Student: The target is a sigma factor, with this sequence: MSNIESLEKFLKDYSCIDCKIRNLELEIEEFESTLITGVDTSREAISKTYKISSTVEDSTIRKEKLEKELNHLRFMKKKMDNVQSCLNEKEKTLLNIFMGISCNSGAAIKYNVTEQTICTWKRKLLIKISNLVYFKESLKIS

The starting minibinder is: PSAMEILRRMLRAADRLDPDQSRRVKAIIRRAMREGLHSSQELSDFMLEIVDVLGPGGKEVFDLLMEFNLALNQ

This is the structural model for those sequences.
């Protein structure tokens, strides 16, 4: 996946990041509830005995995977929130286009410019966001 | 690919731009190749200068510009 495709995907995913975090939090809560309640109501004692050792180990592994994914999403959100704190109002409007919330023509009307001007502004914003997301070092090409 | 190779690819991609845009973009790239880019500010100025020249047909050059930025920063 190219640098631009990866960055654009990251921005598009950000529009739903709070919802994804909340849904994952609910998955963890439902998993813990189902482990306690659902197992007791739906399984025979012999089946439960055989599965207790394996089920506890499987539950620990699955819970760790869910928590790892949750921590990843929270990290992604913190990173993008930091990026937003560095943007002015025009740049935040342009960010909404990358997130799929608004469109080029709407922004062009709002700022009384051509869509080509919006395209140029979007390119400059991608450069700014890329520079905020990736670590910078001193450069020499020769 | 190396940062220098990406710049060479940008020169070739610039041939597919409008003639005036092609001339202006190539001049910017050749200056960077000749003089070097020695700071994050110089890199930023270089990238913004190119973006200001690009028109609707500039996607290929812009994509390579973003790859160049990544190659220098990692």
């Amino acid at each position: 996946m190219s640098n631009i495709e990866s960055l654009e995907k990251f921005l598009k995913d950000y529009s739903c990041i709070d919802c994804k975090i909340r849904n994952l939090e609910l998955e963890i809560e439902e998993f813990e509830s189902t482990l306690i309640t659902g197992v007791d109501t739906s399984r025979e004692a012999i089946s439960k005995t055989y599965k207790i050792s394996s089920t506890v180990e499987d539950s620990t592994i699955r819970k760790e995977k869910l928590e790892k994914e949750l921590n990843h999403l929270r990290f992604m959100k913190k990173k993008m929130d930091n990026v937003q704190s560095c943007l002015n109002e025009k740049e935040k409007t342009l960010l909404n286009i990358f997130m799929g919330i608004s469109c080029n023509s709407g922004a062009a009307i709002k700022y009384n410019v051509t869509e080509q001007t919006i395209c140029t502004w979007k390119r400059k914003l991608l450069i700014k966001i890329s520079n905020l997301v990736y670590f910078k070092e001193s450069l020499k090409i020769s | 690919p190396s940062a220098m190779e990406i710049l060479r690819r940008m020169l070739r991609a610039a041939d597919r731009l409008d003639p005036d845009q092609s001339r202006r973009v190539k001049a910017i790239i050749r200056r960077a190749m000749r003089e070097g880019l020695h700071s994050s500010q110089e890199l930023s100025d270089f990238m913004l200068e190119i973006v200001d020249v690009l028109g609707p047909g500039g996607k290929e050059v812009f994509d390579l510009l973003m790859e160049f930025n990544l190659a220098l920063n990692q």

Tutor: Every structure and outcome here comes from computational prediction, not from measurement.

Student: Binder Val51 rests against target Arg123 and Lys124. How does valine 51 to leucine change affinity?

Tutor: It is predicted to lower it sharply, leaving no reliable binding pose. The longer side chain may not fit there.

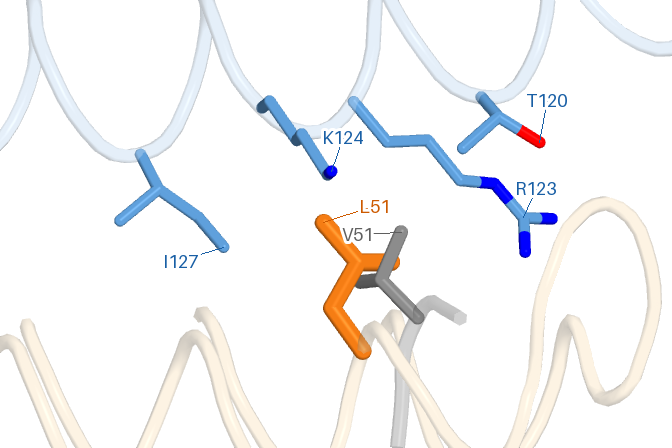
Valine 51 to leucine, with the old side chain gray, the new one orange and target residues, including Arg123 and Lys124, blue. In every panel, a dashed line is a polar contact in that particular model; some don't hold up in repeat predictions, and the text doesn't count them.

Student: Binder His38 grazes target Leu139 and Lys140, while Asn69 hydrogen-bonds to target Ser130, Asn131 and Lys136. Is histidine 38 to asparagine with asparagine 69 to tyrosine neutral?

Tutor: No, it's strongly detrimental in the prediction, and no convincing complex forms. Losing Asn69's hydrogen bonds may contribute.

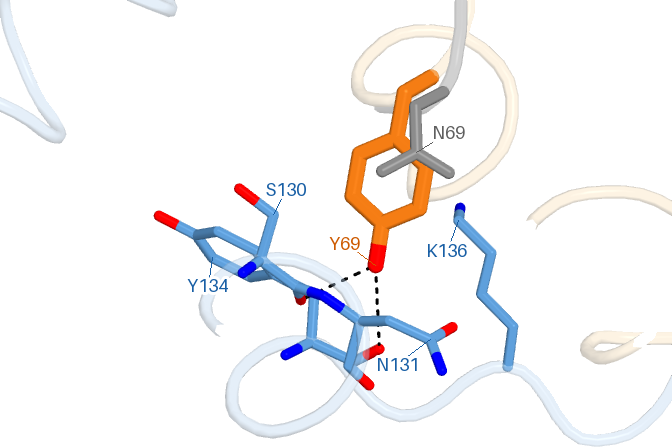
Asparagine 69 to tyrosine, near target Ser130, Asn131 and Lys136.

Student: Binder Phe62 contacts target Ile4, Arg123, Leu126 and Ile127, and Asn73 hydrogen-bonds to target Lys136. What's the binding outcome of phenylalanine 62 to tryptophan with asparagine 73 to leucine?

Tutor: A predicted improvement, so this mutant becomes the baseline. Trp62 packs against target Ile4, Arg123 and Ile127, Leu73 meets target Asn131, and the backbone at binder positions 56 and 57 gains hydrogen bonds to target Arg123. Added nonpolar surface may help, through either substitution.

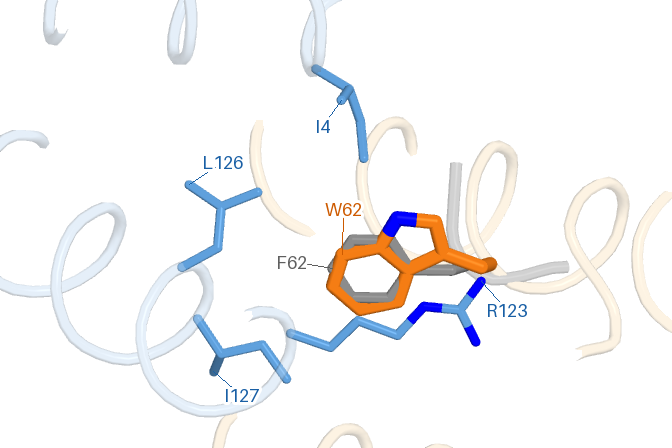
Phenylalanine 62 to tryptophan, near target Ile4, Arg123 and Ile127.

Student: Binder Leu37, in a loop, touches target Ile141, and Lys59 brushes target Arg123. How does leucine 37 to alanine with lysine 59 to glutamate change affinity?

Tutor: It probably lowers it, by the prediction. Ala37 makes a backbone hydrogen bond with target Leu139, and Glu59 a salt bridge with target Arg123, but these apparently cannot repay the packing lost at target Ile141 and Asn131.

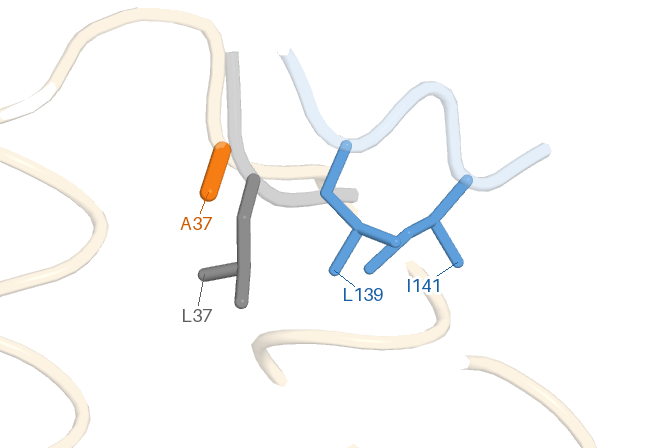
Leucine 37 to alanine, near target Leu139 and Ile141.

Student: Binder Gly58 has no stable target contact. Is glycine 58 to proline neutral?

Tutor: No, it's predicted to be beneficial, and it joins the baseline. Pro58 only skims target Arg123, but binder Ser40, Leu43 and Pro56 gain contacts with target Lys136, Leu139 and Cys119, respectively. Proline plausibly stiffens its loop in a useful shape.

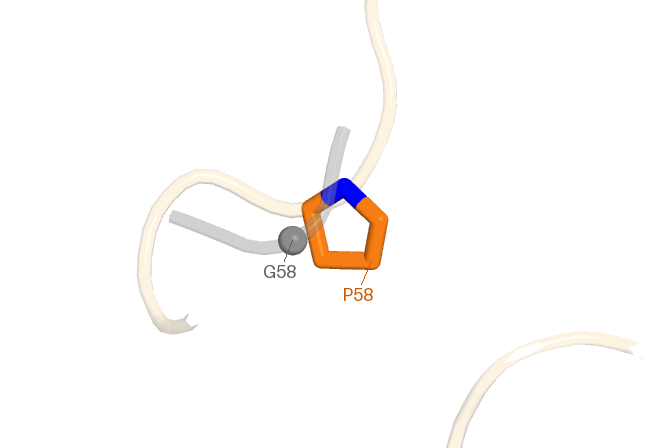
Glycine 58 to proline, with no target residue close enough to draw.

Student: Binder Leu37 touches target Ile141, and Leu73 now lies against target Ser130 and Tyr134. What comes of leucine 37 to threonine with leucine 73 to phenylalanine?

Tutor: A large reduction in predicted binding, with no dependable pose. Threonine may offer too little nonpolar surface, or phenylalanine may crowd its site.

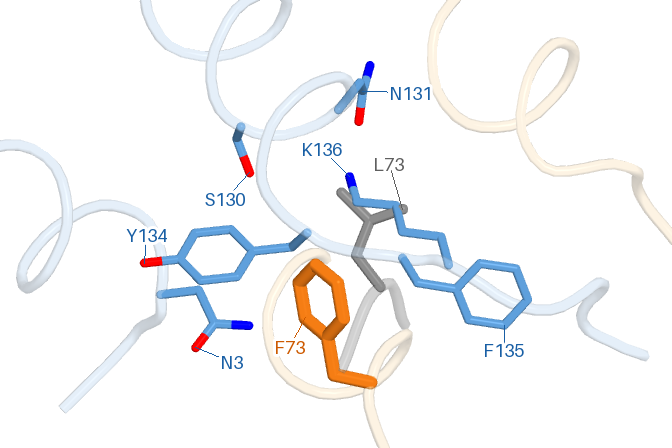
Leucine 73 to phenylalanine, near target Ser130, Tyr134 and Lys136.

Student: Binder Leu48 contacts target Lys124 and Ile127, and Gly57's backbone hydrogen-bonds to target Arg123. How does leucine 48 to valine with glycine 57 to tryptophan affect affinity?

Tutor: Predicted affinity falls steeply, and the binder's placement becomes uncertain. Valine has less reach, and tryptophan could distort the loop.

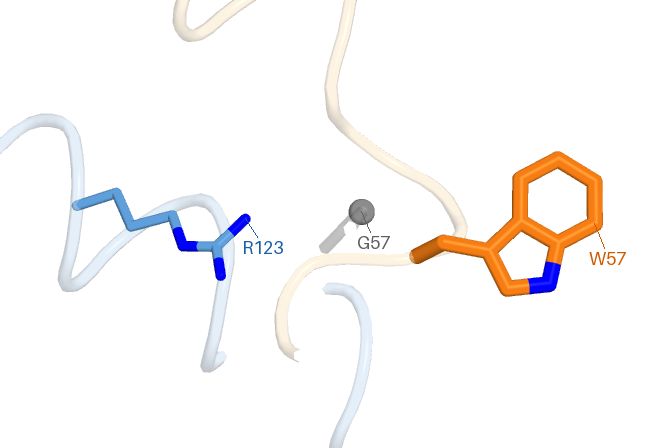
Glycine 57 to tryptophan, overlaid on the baseline pose near target Arg123.

Student: Binder Pro56 touches target Gln116 and Cys119, while Trp62 now covers target Arg123, Leu126 and Ile127. Is proline 56 to aspartate with tryptophan 62 to phenylalanine neutral?

Tutor: No, it's modelled as detrimental. Asp56 keeps target Gln116 and adds a backbone hydrogen bond to Thr120, but loses Cys119. Phe62 keeps tryptophan's partners and adds target Ile4. A looser loop or the smaller ring could be responsible.

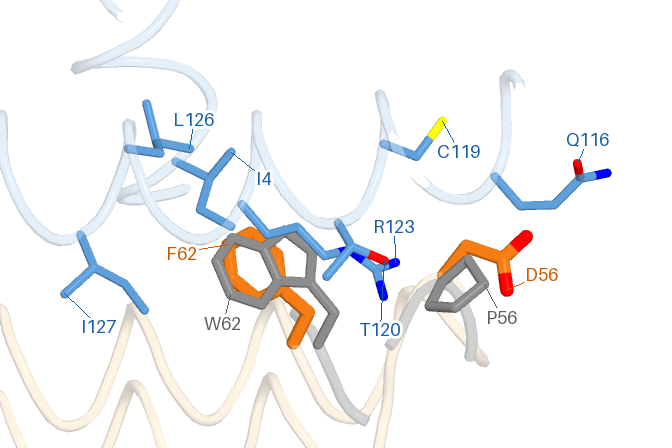
Tryptophan 62 to phenylalanine and proline 56 to aspartate, near target Gln116, Cys119, Arg123 and Ile127.

Student: At that same site, what's the outcome of tryptophan 62 to tyrosine alone?

Tutor: A large predicted reduction, without a trustworthy pose. Since phenylalanine and tryptophan both dock, tyrosine's hydroxyl may be poorly suited to this largely nonpolar patch.

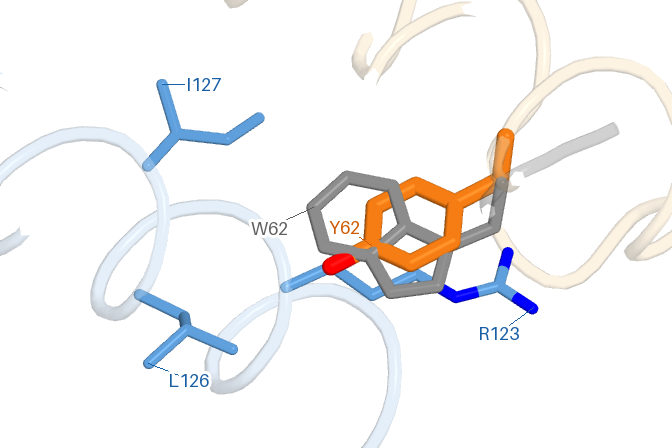
Tryptophan 62 to tyrosine, near target Arg123, Leu126 and Ile127.

Student: Binder Asp52 forms a salt bridge with target Lys124, and Glu67 grazes target Ile4. How does aspartate 52 to histidine with glutamate 67 to aspartate change affinity?

Tutor: It is expected to lower it. Asp67 hydrogen-bonds to the backbone of target Asn3, but His52 finds no lasting partner. The lost charge pair is a likely cost.

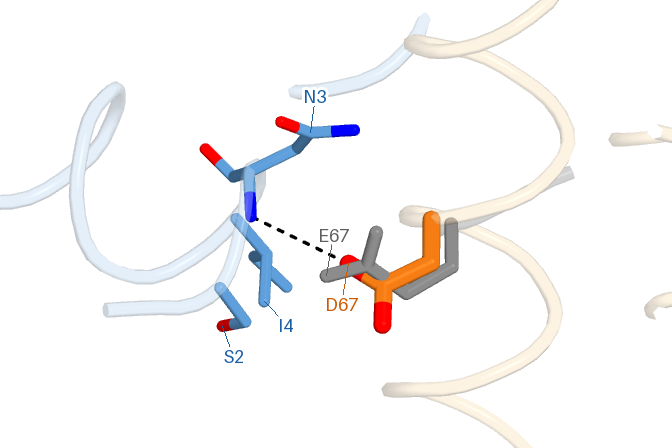
Glutamate 67 to aspartate, near target Ser2, Asn3 and Ile4.

Student: Binder Gly55 and Leu72 make backbone hydrogen bonds to target Arg123 and Lys136, respectively. Is glycine 55 to tyrosine with leucine 72 to glutamate neutral?

Tutor: No, it's predicted to be very harmful, and the mutant has no settled pose. The loop may need glycine's backbone freedom, or position 72 may resist a charge.

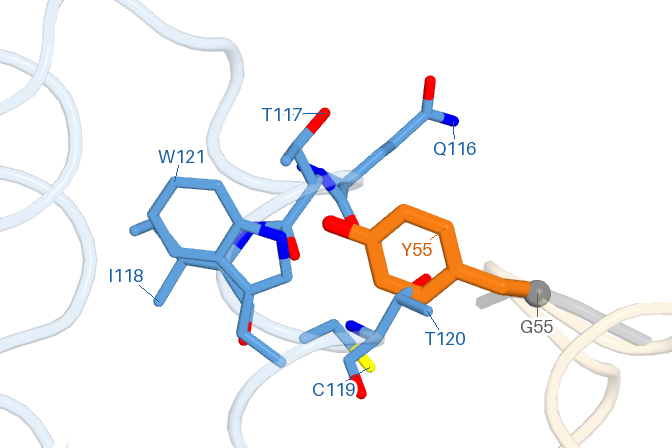
Glycine 55 to tyrosine, overlaid on the baseline pose near target Gln116, Thr117 and Thr120.

Student: Binder His38 now shares a backbone hydrogen bond with target Leu139, and Asn69 bonds only to target Ser130. What does histidine 38 to asparagine with asparagine 69 to tyrosine do on this baseline?

Tutor: It improves predicted binding, and both substitutions are carried forward. Asn38 just brushes target Glu137 and Ser138, while Tyr69 packs against target Ile127, joined by binder Val51 and Met66. The pair that hurt earlier may help now because Asn69 has less hydrogen bonding to lose, and the intervening substitutions let tyrosine fit.

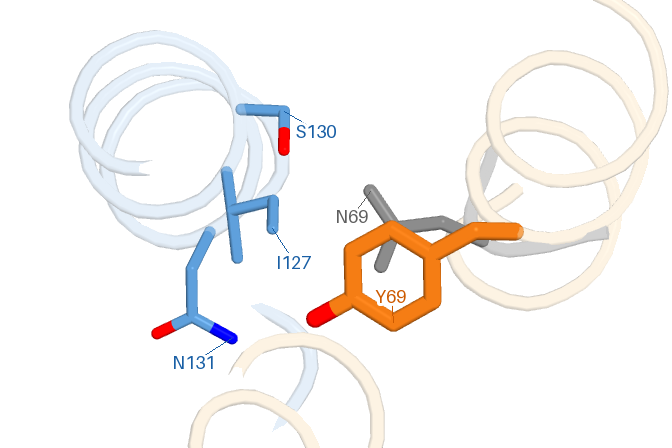
Asparagine 69 to tyrosine, near target Ile127, Ser130 and Asn131.

Student: Binder Ser44 skims target Ile127 and Asn131, and Val51 sits against target Arg123, Lys124 and Ile127. How does serine 44 to tryptophan with valine 51 to proline change affinity?

Tutor: Computed affinity drops greatly, with no credible pose. Proline probably disrupts the binder's third helix, and tryptophan may add crowding.

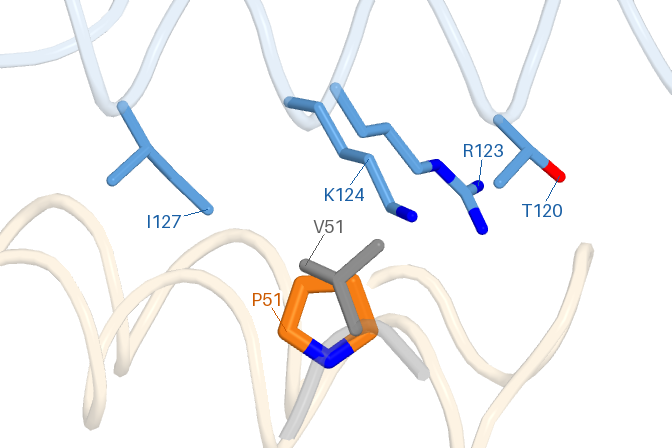
Valine 51 to proline, overlaid on the baseline pose near target Arg123, Lys124 and Ile127.

Student: Binder Met4 touches target Ile141, and Val51 sits as before. Is methionine 4 to glutamate with valine 51 to phenylalanine neutral?

Tutor: No, it's strongly detrimental in the model. Glu4 holds no stable contact, Phe51 keeps only target Ile127, and binder Pro56, Gly57 and Trp62 lose contacts. The ring may wedge the surfaces apart, while glutamate is a poor partner for isoleucine.

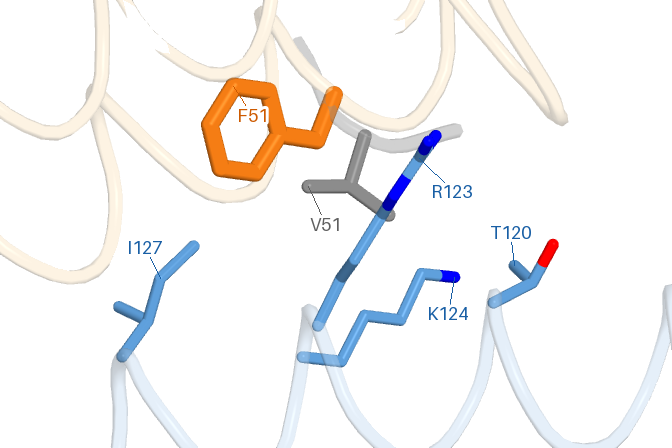
Valine 51 to phenylalanine, near target Arg123, Lys124 and Ile127.

Student: Binder Ser40 hydrogen-bonds to target Asn131 and, backbone to backbone, Glu137. What's the outcome of serine 40 to asparagine?

Tutor: No meaningful shift is predicted, so the baseline keeps serine. Asn40 still bonds to target Asn131, through its own backbone, which may be enough.

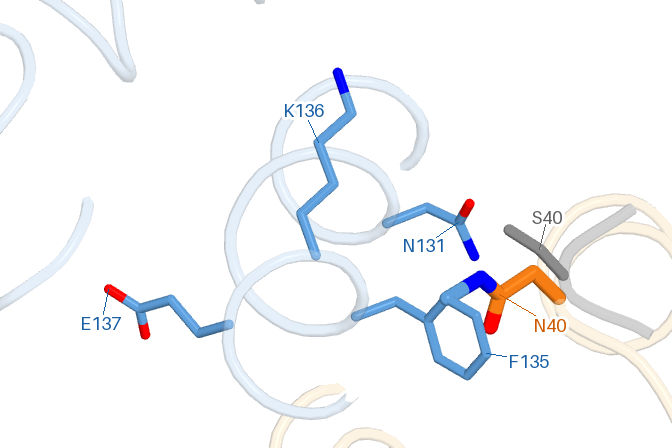
Serine 40 to asparagine, near target Asn131 and Glu137.

Student: Binder Leu48 contacts target Lys124 and Ile127, and Leu73 contacts target Ser130, Tyr134 and Lys136. How does leucine 48 to asparagine with leucine 73 to isoleucine change affinity?

Tutor: It is predicted to lower it greatly. Asn48 hardly reaches leucine's partners, Ile73 loses target Ser130, and binder Val51 and Met66 leave target Ile127. New hydrogen bonds elsewhere apparently cannot replace that packing.

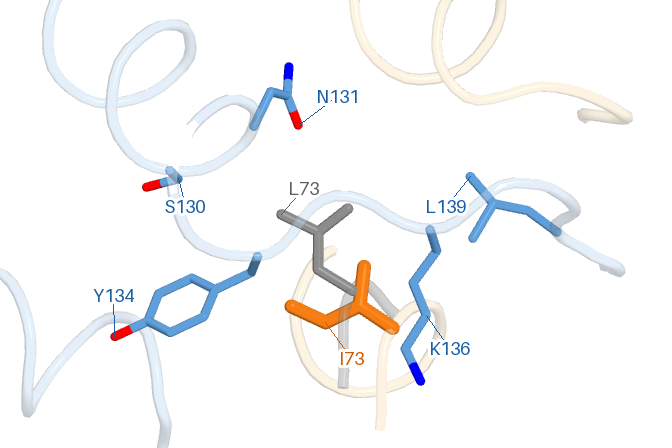
Leucine 73 to isoleucine, near target Ser130, Tyr134 and Lys136.

Student: Binder Pro58 grazes target Arg123, and Leu73 has those same partners. Is proline 58 to glycine with leucine 73 to asparagine neutral?

Tutor: No, modelled binding is far weaker. Gly58 still grazes target Arg123, but Asn73 merely brushes target Phe135, and packing around target Ile127 thins. Both a floppier loop and the missing leucine may matter.

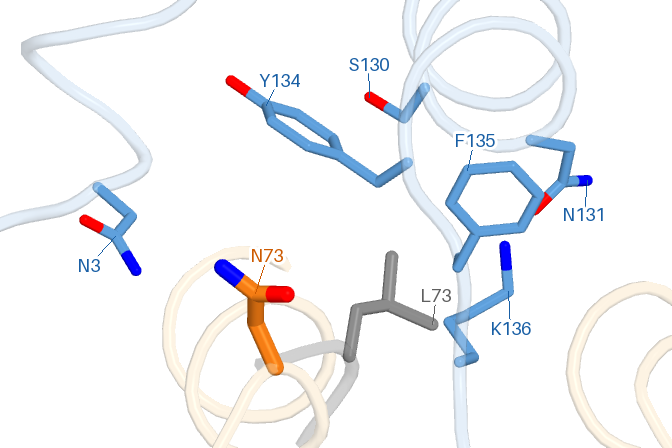
Leucine 73 to asparagine, near target Tyr134, Phe135 and Lys136.

Student: Binder Gly55's backbone bonds to target Arg123, and Glu67 now lies along target Ser2, Asn3 and Ile4, hydrogen-bonding there. What comes of glycine 55 to tyrosine with glutamate 67 to tyrosine?

Tutor: A large predicted reduction. Tyr55 trades target Arg123 for Gln116, Thr117 and Thr120, while Tyr67 has no firm contact. Glutamate probably suits the exposed backbone amides at the start of that target helix better.

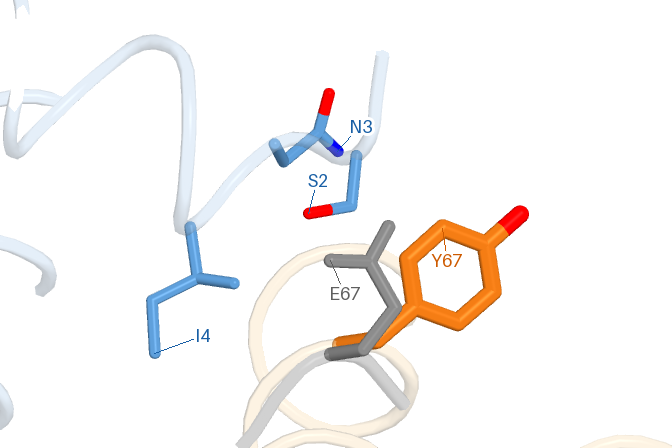
Glutamate 67 to tyrosine, near target Ser2, Asn3 and Ile4.

Student: Binder Leu37 now has packing and a backbone hydrogen bond with target Leu139, and Val51 still meets target Arg123, Lys124 and Ile127. How does leucine 37 to valine with valine 51 to glycine change affinity?

Tutor: Expected affinity falls sharply, and no clear pose emerges. Both substitutions remove nonpolar surface, and glycine may also loosen the helix.

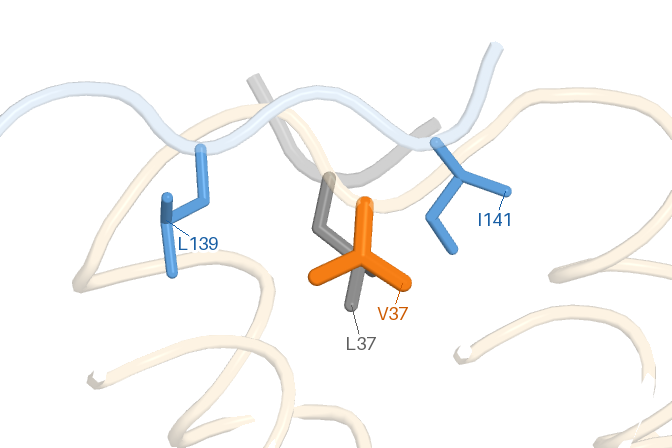
Leucine 37 to valine, near target Leu139 and Ile141.

Student: Which design is best overall?

Tutor: The baseline carrying Asn38, Pro58, Trp62, Tyr69 and Leu73. It is predicted to bind far better than the start, with a confidently modelled interface. Its sequence is: PSAMEILRRMLRAADRLDPDQSRRVKAIIRRAMREGLNSSQELSDFMLEIVDVLGPGPKEVWDLLMEFYLALLQ

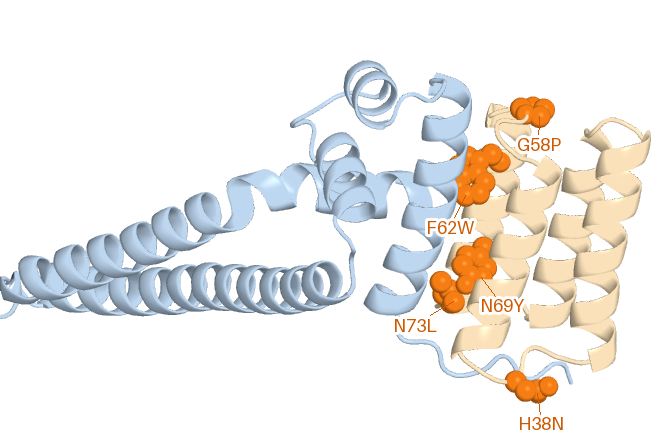
The final complex, with the target pale blue, the binder pale orange and side chains that differ from the start as orange spheres.

Student: What does this target want from a binder?

Tutor: The predictions favor a nonpolar cluster around target Ile127, built from binder Met47, Leu48, Val51, Trp62, Met66 and Tyr69. Beside it, binder Leu70 and Leu73 cover target Tyr134, while Leu37 and Met4 meet target Leu139 and Ile141. They also favor acidic side chains, with Asp52 facing target Lys124 and Glu67 facing target Asn3 and Ile4. The loop does best with Gly55 and Gly57 offering their backbone to target Arg123, and with proline at 58.

They argue against leucine at 51 and tyrosine at 62. Paired substitutions also suggest avoiding other replacements for Val51, bulky residues at the loop glycines, and smaller or polar replacements for the interface leucines. Context matters too, since Asn38 with Tyr69 is favored only on the baseline that already has Pro58, Trp62 and Leu73.